The target is an ArnR1-like winged helix-turn-helix domain-containing protein from Myxococcia.

Target sequence: MAASVDDQTARKGILKQLARNAGSVHIRELHEFSTLRFSRGHQEFSALMEGLVADGLVLYDGQVFHLTEEGQAACGGMLM

Starting nanobody, numbered sequentially: EVQLVESGGGLVQAGGSLRLSCVASGIIISKNLKAWYRQPPGNERDWVATIFKKHIRYADSVKGRFTVSRDNAKNTLYLQMNSLEPEDTATYYCWDLRNNIWGQGTLVTVSS

A model of the two together, with the target as the first chain:
């Protein structure tokens, strides 16, 4: 169920959404995507993004989340 | 209640240095992604730097001149600003991603 997806599924969905948008999505739009697709509020969204930053898969420049080269490579492994 | 309080702003000559502080209460400064922003007079708020764990990033306009650091014992985030230029004049804010809170800001004025 979309409302109860686990963190790994939400994390993959966020990475895929970044990849679909040339590797960059504004925090407001990515937050909205997380809410609509995974029913995650600000606290949970922020935790997911912090995990992706900690793993070196995304970076945050104050408005926009960007896939790193490592994050882009990780998306190649998520082809469905 | 979660609060962030900036301090250390003031008037400085071009080429000078300042260190800004952001003291956190109600949260642990190192636990969540933090960022520094600045708002020049009459302009929009600009990103300056982001820090989370070992990951630190800077805006191109401040790289090599500004450094972010933390003192966990004082629950404080710092922004060391060197080689200041008049275009660095702004109100500087710290921000916490997890709680989506801002401090009140501290004004930095760099005179030529």
């Amino acid at each position: 169920m979309a409302a109860s997806v686990d963190d790994q599924t939400a994390r993959k969905g966020i990475l895929k959404q970044l990849a679909r948008n040339a590797g960059s999505v504004h925090i407001r739009e990515l937050h909205e995507f997380s809410t609509l697709r995974f029913s995650r509020g600000h606290q949970e969204f922020s935790a997911l993004m912090e995990g992706l930053v900690a793993d070196g898969l995304v970076l945050y420049d104050g408005q926009v989340f960007h896939l790193t080269e490592e994050g882009q490579a990780a998306c190649g492994g998520m082809l469905m | 209640e979660v609060q962030l309080v900036e301090s250390g702003g003031g008037l400085v000559q071009a080429g000078g240095s300042l260190r800004l502080s952001c003291v956190a209460s109600g949260i642990i400064i190192s636990k969540n992604l933090k960022a520094w922003y600045r708002q020049p007079p009459g302009n929009e708020r600009d990103w300056v730097a982001t820090i989370f764990k070992k990951h630190i990033r800077y805006a191109d306009s401040v790289k090599g001149r500004f450094t972010v650091s933390r003192d966990n014992a004082k629950n404080t985030l710092y922004l060391q600003m060197n080689s200041l230029e008049p275009e660095d004049t702004a109100t500087y804010y710290c921000w916490d991603l997890r709680n989506n809170i801002w401090g009140q800001g501290t004004l930095v004025t760099v005179s030529s």

All structures and binding changes described here are computed predictions, not measurements.

Which way does predicted affinity move with T50L and R98T? The binder's T50, in CDR2, hydrogen-bonds to the backbone of target Y60. Its R98, in CDR3, contacts target H42, Q43 and A47 and forms a salt bridge with E50.

Result: Sharply downward. No reliable complex emerges, so neither substitution can be singled out.

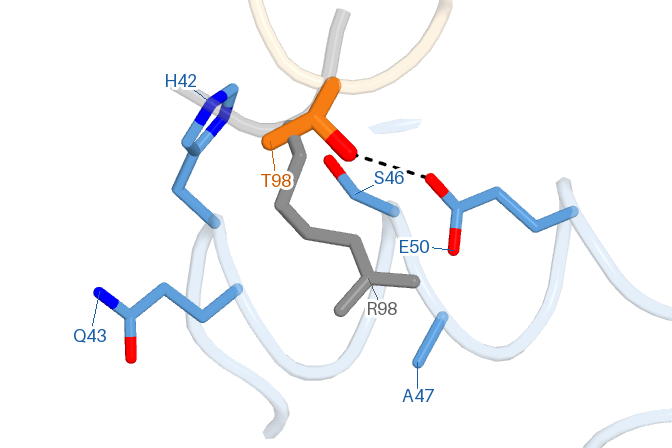
R98T near target H42, Q43, S46, A47 and E50, with the old side chain gray, the new one orange and target residues blue. Throughout, dashed lines are the polar contacts of just the one model drawn; the text counts only contacts that most of the models share.

Do L33I and W95G enhance predicted binding? The binder's L33, in CDR1, lies against target E50 and makes a backbone hydrogen bond to it. W95, in CDR3, rests on target Y60.

Result: No, they greatly reduce it, leaving the placement uncertain. Removing tryptophan's large ring may open a cavity, though isoleucine could also contribute.

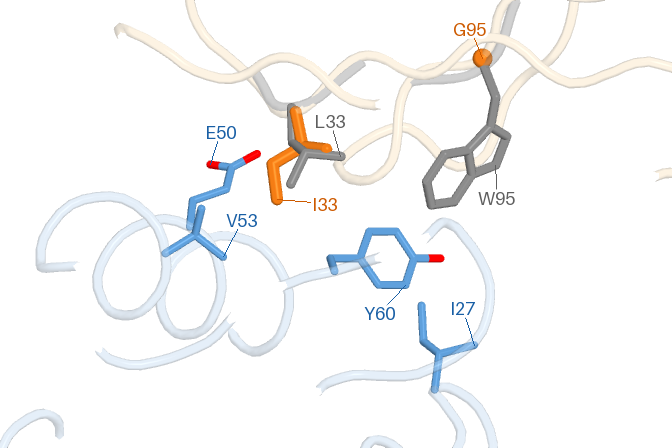
L33I and W95G with target I27, E50, V53 and Y60.

Does R57E impair predicted binding? The binder's R57, in CDR2, leans on L59 in a target strand.

Result: No, binding is left essentially intact. Glutamate keeps the contact, suggesting that charge matters little here.

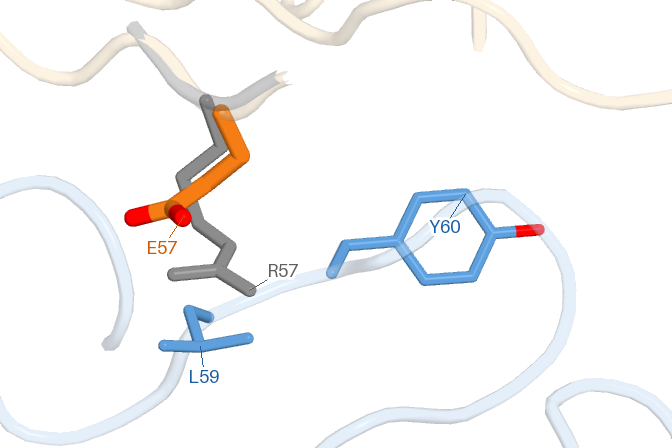
R57E beside target L59 and Y60.

What is the predicted effect of N32H with R57H? The binder's N32, in CDR1, only grazes target E50, while R57 rests on target L59.

Result: Positive. Both histidines keep much the same contacts, which leaves the gain unexplained. The pair enters the working design.

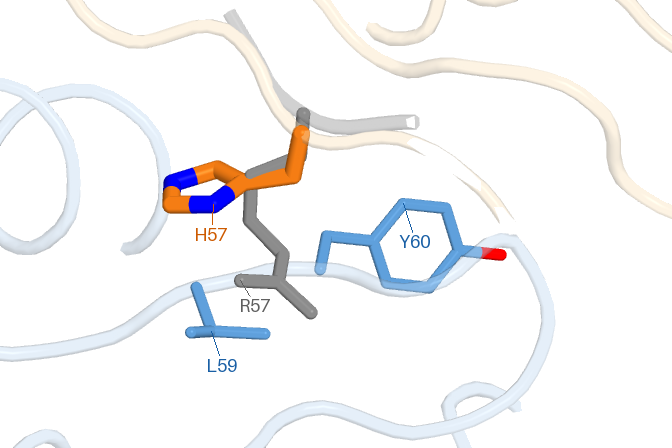
R57H beside target L59 and Y60.

Does R98W compromise predicted binding relative to the working design? The binder's R98 touches target Q43 and A47, with a backbone hydrogen bond to Q43 and a salt bridge to E50.

Result: No, it roughly matches it, and R98 stays. Tryptophan keeps the packing but loses both polar links. Binder H32 now hydrogen-bonds to target E50, perhaps compensating, while binder L33 stops packing there.

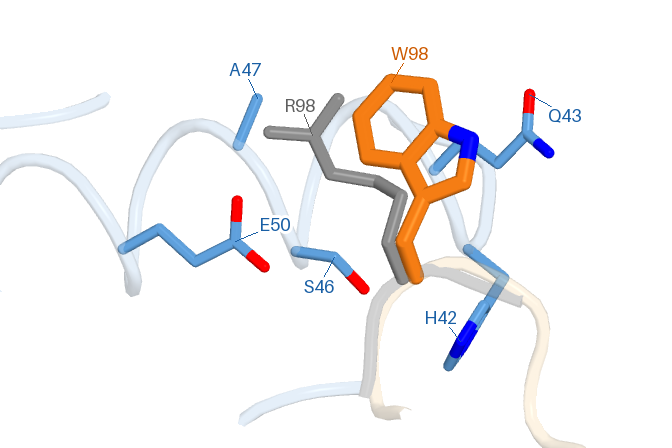
R98W with target H42, Q43, S46, A47 and E50.

Do L97M and R98L strengthen predicted binding? The binder's L97, in CDR3, sits against target S46 and makes a backbone hydrogen bond to H42. R98 spans target Q43, A47 and E50.

Result: No, binding gets weaker. Methionine adds contact with target E50, and leucine touches Q43 and S46 without arginine's polar links. Binder H32 again bonds to E50 as L33 loses its packing. Either substitution could be responsible.

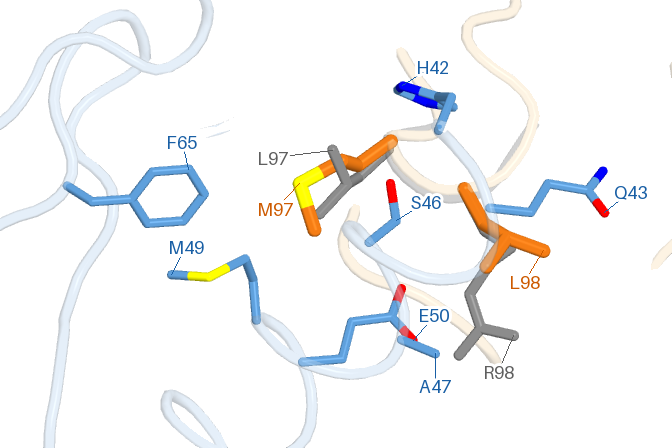
L97M and R98L among target H42, Q43, S46, A47, M49, E50 and F65.

Where do L33H and L97I take predicted affinity? In the working design, L33 contacts target E50 and Y60, and L97 contacts target H42 and S46.

Result: Far downward, with no dependable binding arrangement. A polar ring at 33 or a branch close to the backbone at 97 may fit poorly.

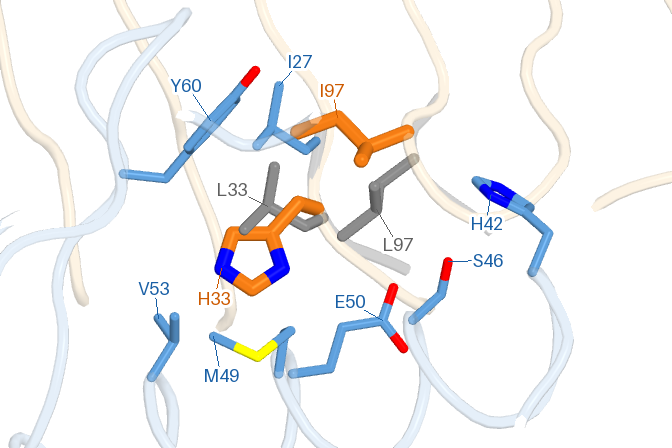
L33H and L97I, laid onto the earlier pose, with target I27, H42, S46, M49, E50, V53 and Y60.

Does the R98Y variant enhance predicted binding? The binder's R98 still lies along target Q43 and A47 and pairs with E50.

Result: Yes, and Y98 joins the working design. Tyrosine packs against target Q43 and S46, and binder H32 bonds to E50. Unlike in the tryptophan and leucine candidates, binder L33 keeps its packing, which may explain the advantage.

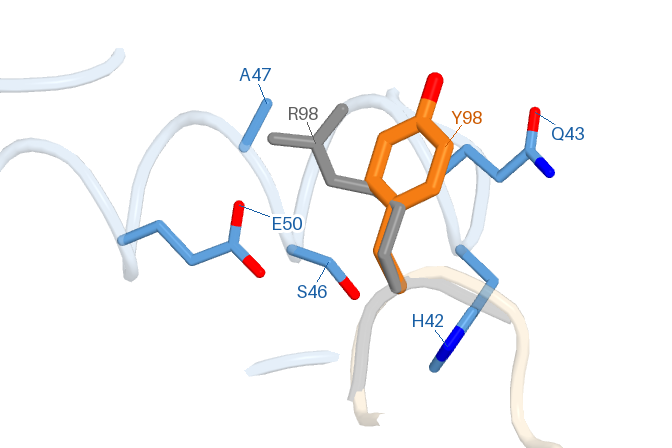
R98Y with target H42, Q43, S46, A47 and E50.

Does T50L alone impair predicted binding? The binder's T50 hydrogen-bonds to the backbone of target Y60.

Result: Yes, severely. Leucine touches Y60 but has no hydroxyl to make that bond, and its bulk may crowd the strand. This substitution could be enough to explain the first candidate's loss.

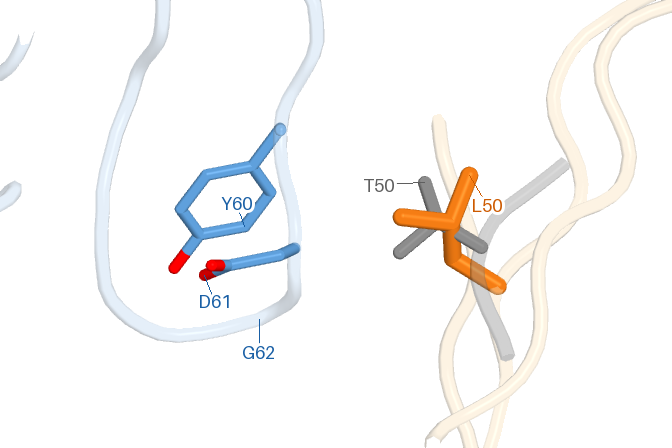
T50L near target Y60, D61 and G62.

How do F52H and H57N affect predicted binding? In CDR2, F52 covers E50, V53 and A54 on a target helix, and H57 touches target L59.

Result: Positively, and both are carried forward. Histidine preserves the ring's packing and adds a hydrogen bond to the backbone of target E50. Asparagine trades the L59 contact for a bond to the backbone of target Y60. Either bond may contribute.

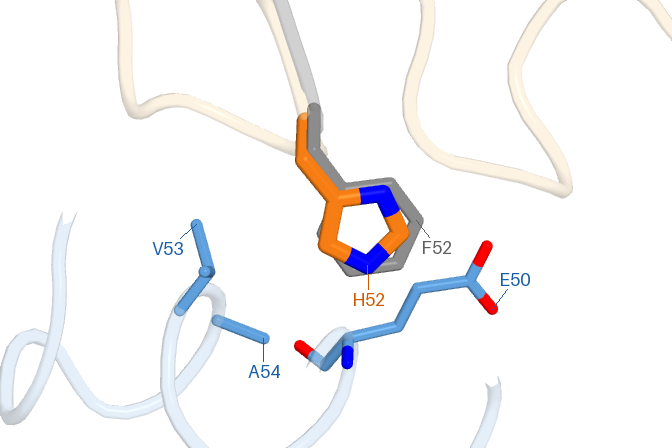
F52H against target E50, V53 and A54.

Does H55D compromise the working design's predicted binding? H55, in CDR2, packs against target V53 and A54 and hydrogen-bonds to their backbone.

Result: Yes, badly. Aspartate scarcely reaches them, binder N57 loses its bond to target Y60, and binder Y98 leaves target S46. Exposed carbonyls at a helix end probably suit a hydrogen-bond donor and repel a negative charge.

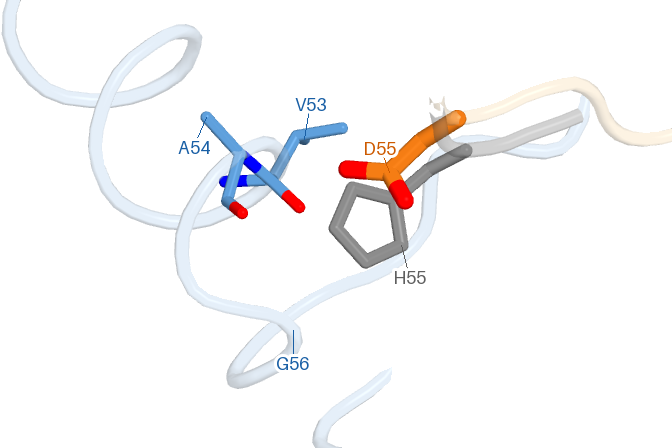
H55D near target V53, A54 and G56.

Do N57I and N99S strengthen predicted binding? The binder's N57 bonds to the backbone of target Y60, and N99, in CDR3, just brushes target Q43.

Result: No, binding stays about the same, and neither is kept. Isoleucine packs on target L59, serine finds no lasting partner, and binder Y98 leaves target S46. Packing at 57 may substitute for the hydrogen bond.

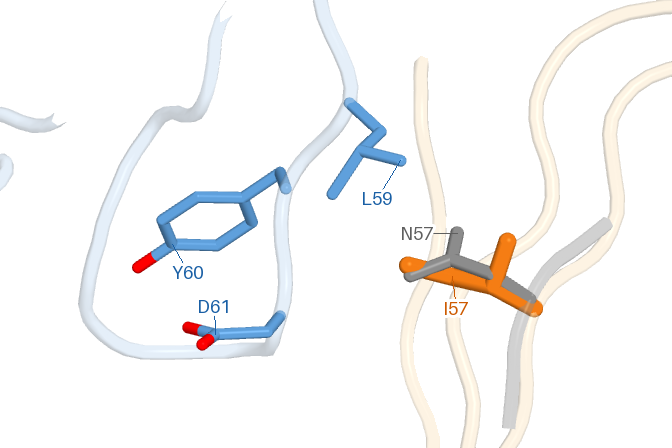
N57I beside target L59, Y60 and D61.

Which direction does predicted affinity take with H52N and L97I? The binder's H52 covers target E50, V53 and A54 and bonds to the E50 backbone. L97 contacts target H42 and S46.

Result: Steeply downward, without a credible complex. Losing the ring at 52 may matter, but L97I has now appeared in two such candidates and is also suspect.

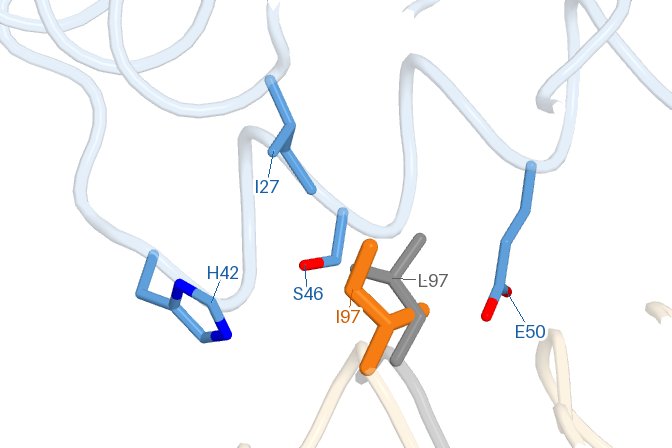
L97I with target I27, H42, S46 and E50.

Do H52F and L97F enhance predicted binding? The binder's H52 packs on the target helix and bonds to the E50 backbone, while L97 sits by target H42 and S46.

Result: No, they reduce it. F97 reaches further, adding target I27, F45, M49 and F65, but F52 lacks the hydrogen bond and binder Y98 leaves target S46. These losses may outweigh the extra packing.

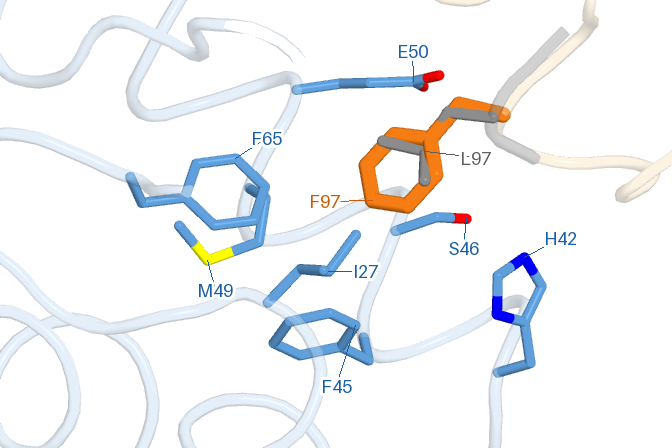
L97F among target I27, H42, F45, S46, M49, E50 and F65.

Do L33V and N100K impair predicted binding? The binder's L33 packs against and bonds to target E50, and N100, in CDR3, touches target H42.

Result: Yes, greatly, and no trustworthy placement remains. Valine may be too short, or lysine may be unwelcome beside the target's histidine.

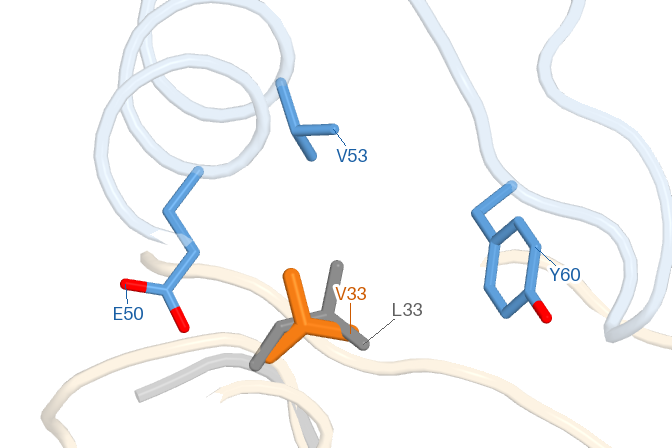
L33V, laid onto the earlier pose, with target E50, V53 and Y60.

What is the predicted effect of L33P with K53E? The binder's L33 makes its backbone hydrogen bond to target E50, and K53, in CDR2, touches target A54.

Result: Strongly negative, with the complex poorly defined. Proline has no backbone NH to donate, and glutamate brings negative charge near the helix end, so either could be at fault.

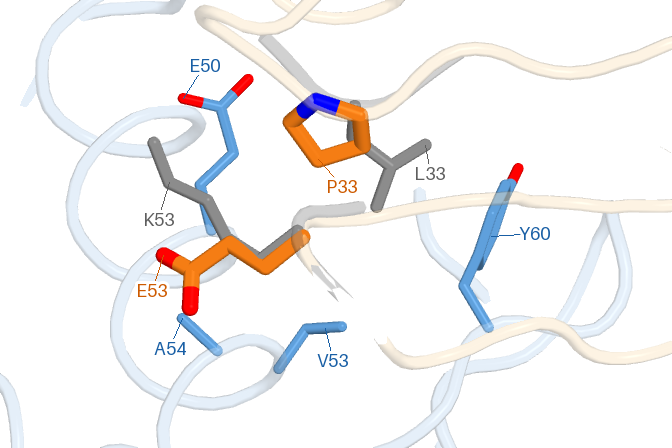
L33P and K53E, laid onto the earlier pose, with target E50, V53, A54 and Y60.

The best design carries N32H, F52H, R57N and R98Y. It is predicted to bind far better than the starting nanobody, with a confidently modelled interface.

Final sequence: EVQLVESGGGLVQAGGSLRLSCVASGIIISKHLKAWYRQPPGNERDWVATIHKKHINYADSVKGRFTVSRDNAKNTLYLQMNSLEPEDTATYYCWDLYNNIWGQGTLVTVSS

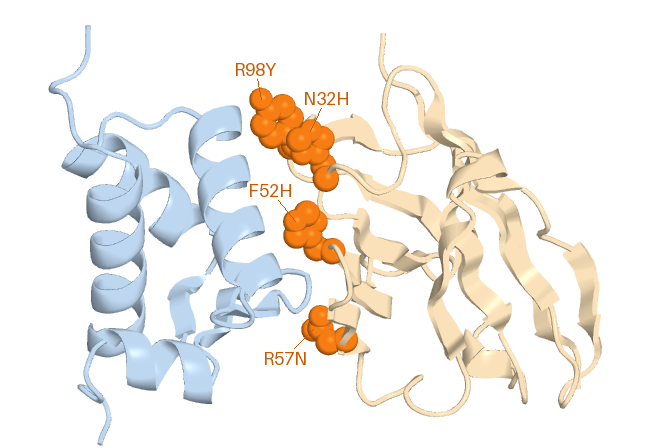
The final complex, with the target pale blue, the binder pale orange and side chains that differ from the start as orange spheres.

The predictions favor a binder that follows the target helix from H42 to A54 and meets exposed backbone with hydrogen bonds. Target E50 is central, engaged by binder H32, L33 and H52, and it does not appear to need a salt bridge. Target V53 and A54 suit rings that can donate hydrogen bonds, as binder H52 and H55 do. Target Q43 and S46 favor tyrosine at binder position 98, with L97 and N100 alongside at target H42.

At target Y60, the predictions favor a small hydroxyl-bearing threonine at binder position 50, while position 57 tolerates varied side chains. Binder W95 covers Y60, and framework residues Y37 and W47 meet the target's D61–G62 loop.

The clearest things to avoid are leucine at binder position 50 and aspartate at 55. Replacing binder L33, W95 or L97 also looks risky, although each was only ever changed together with another residue.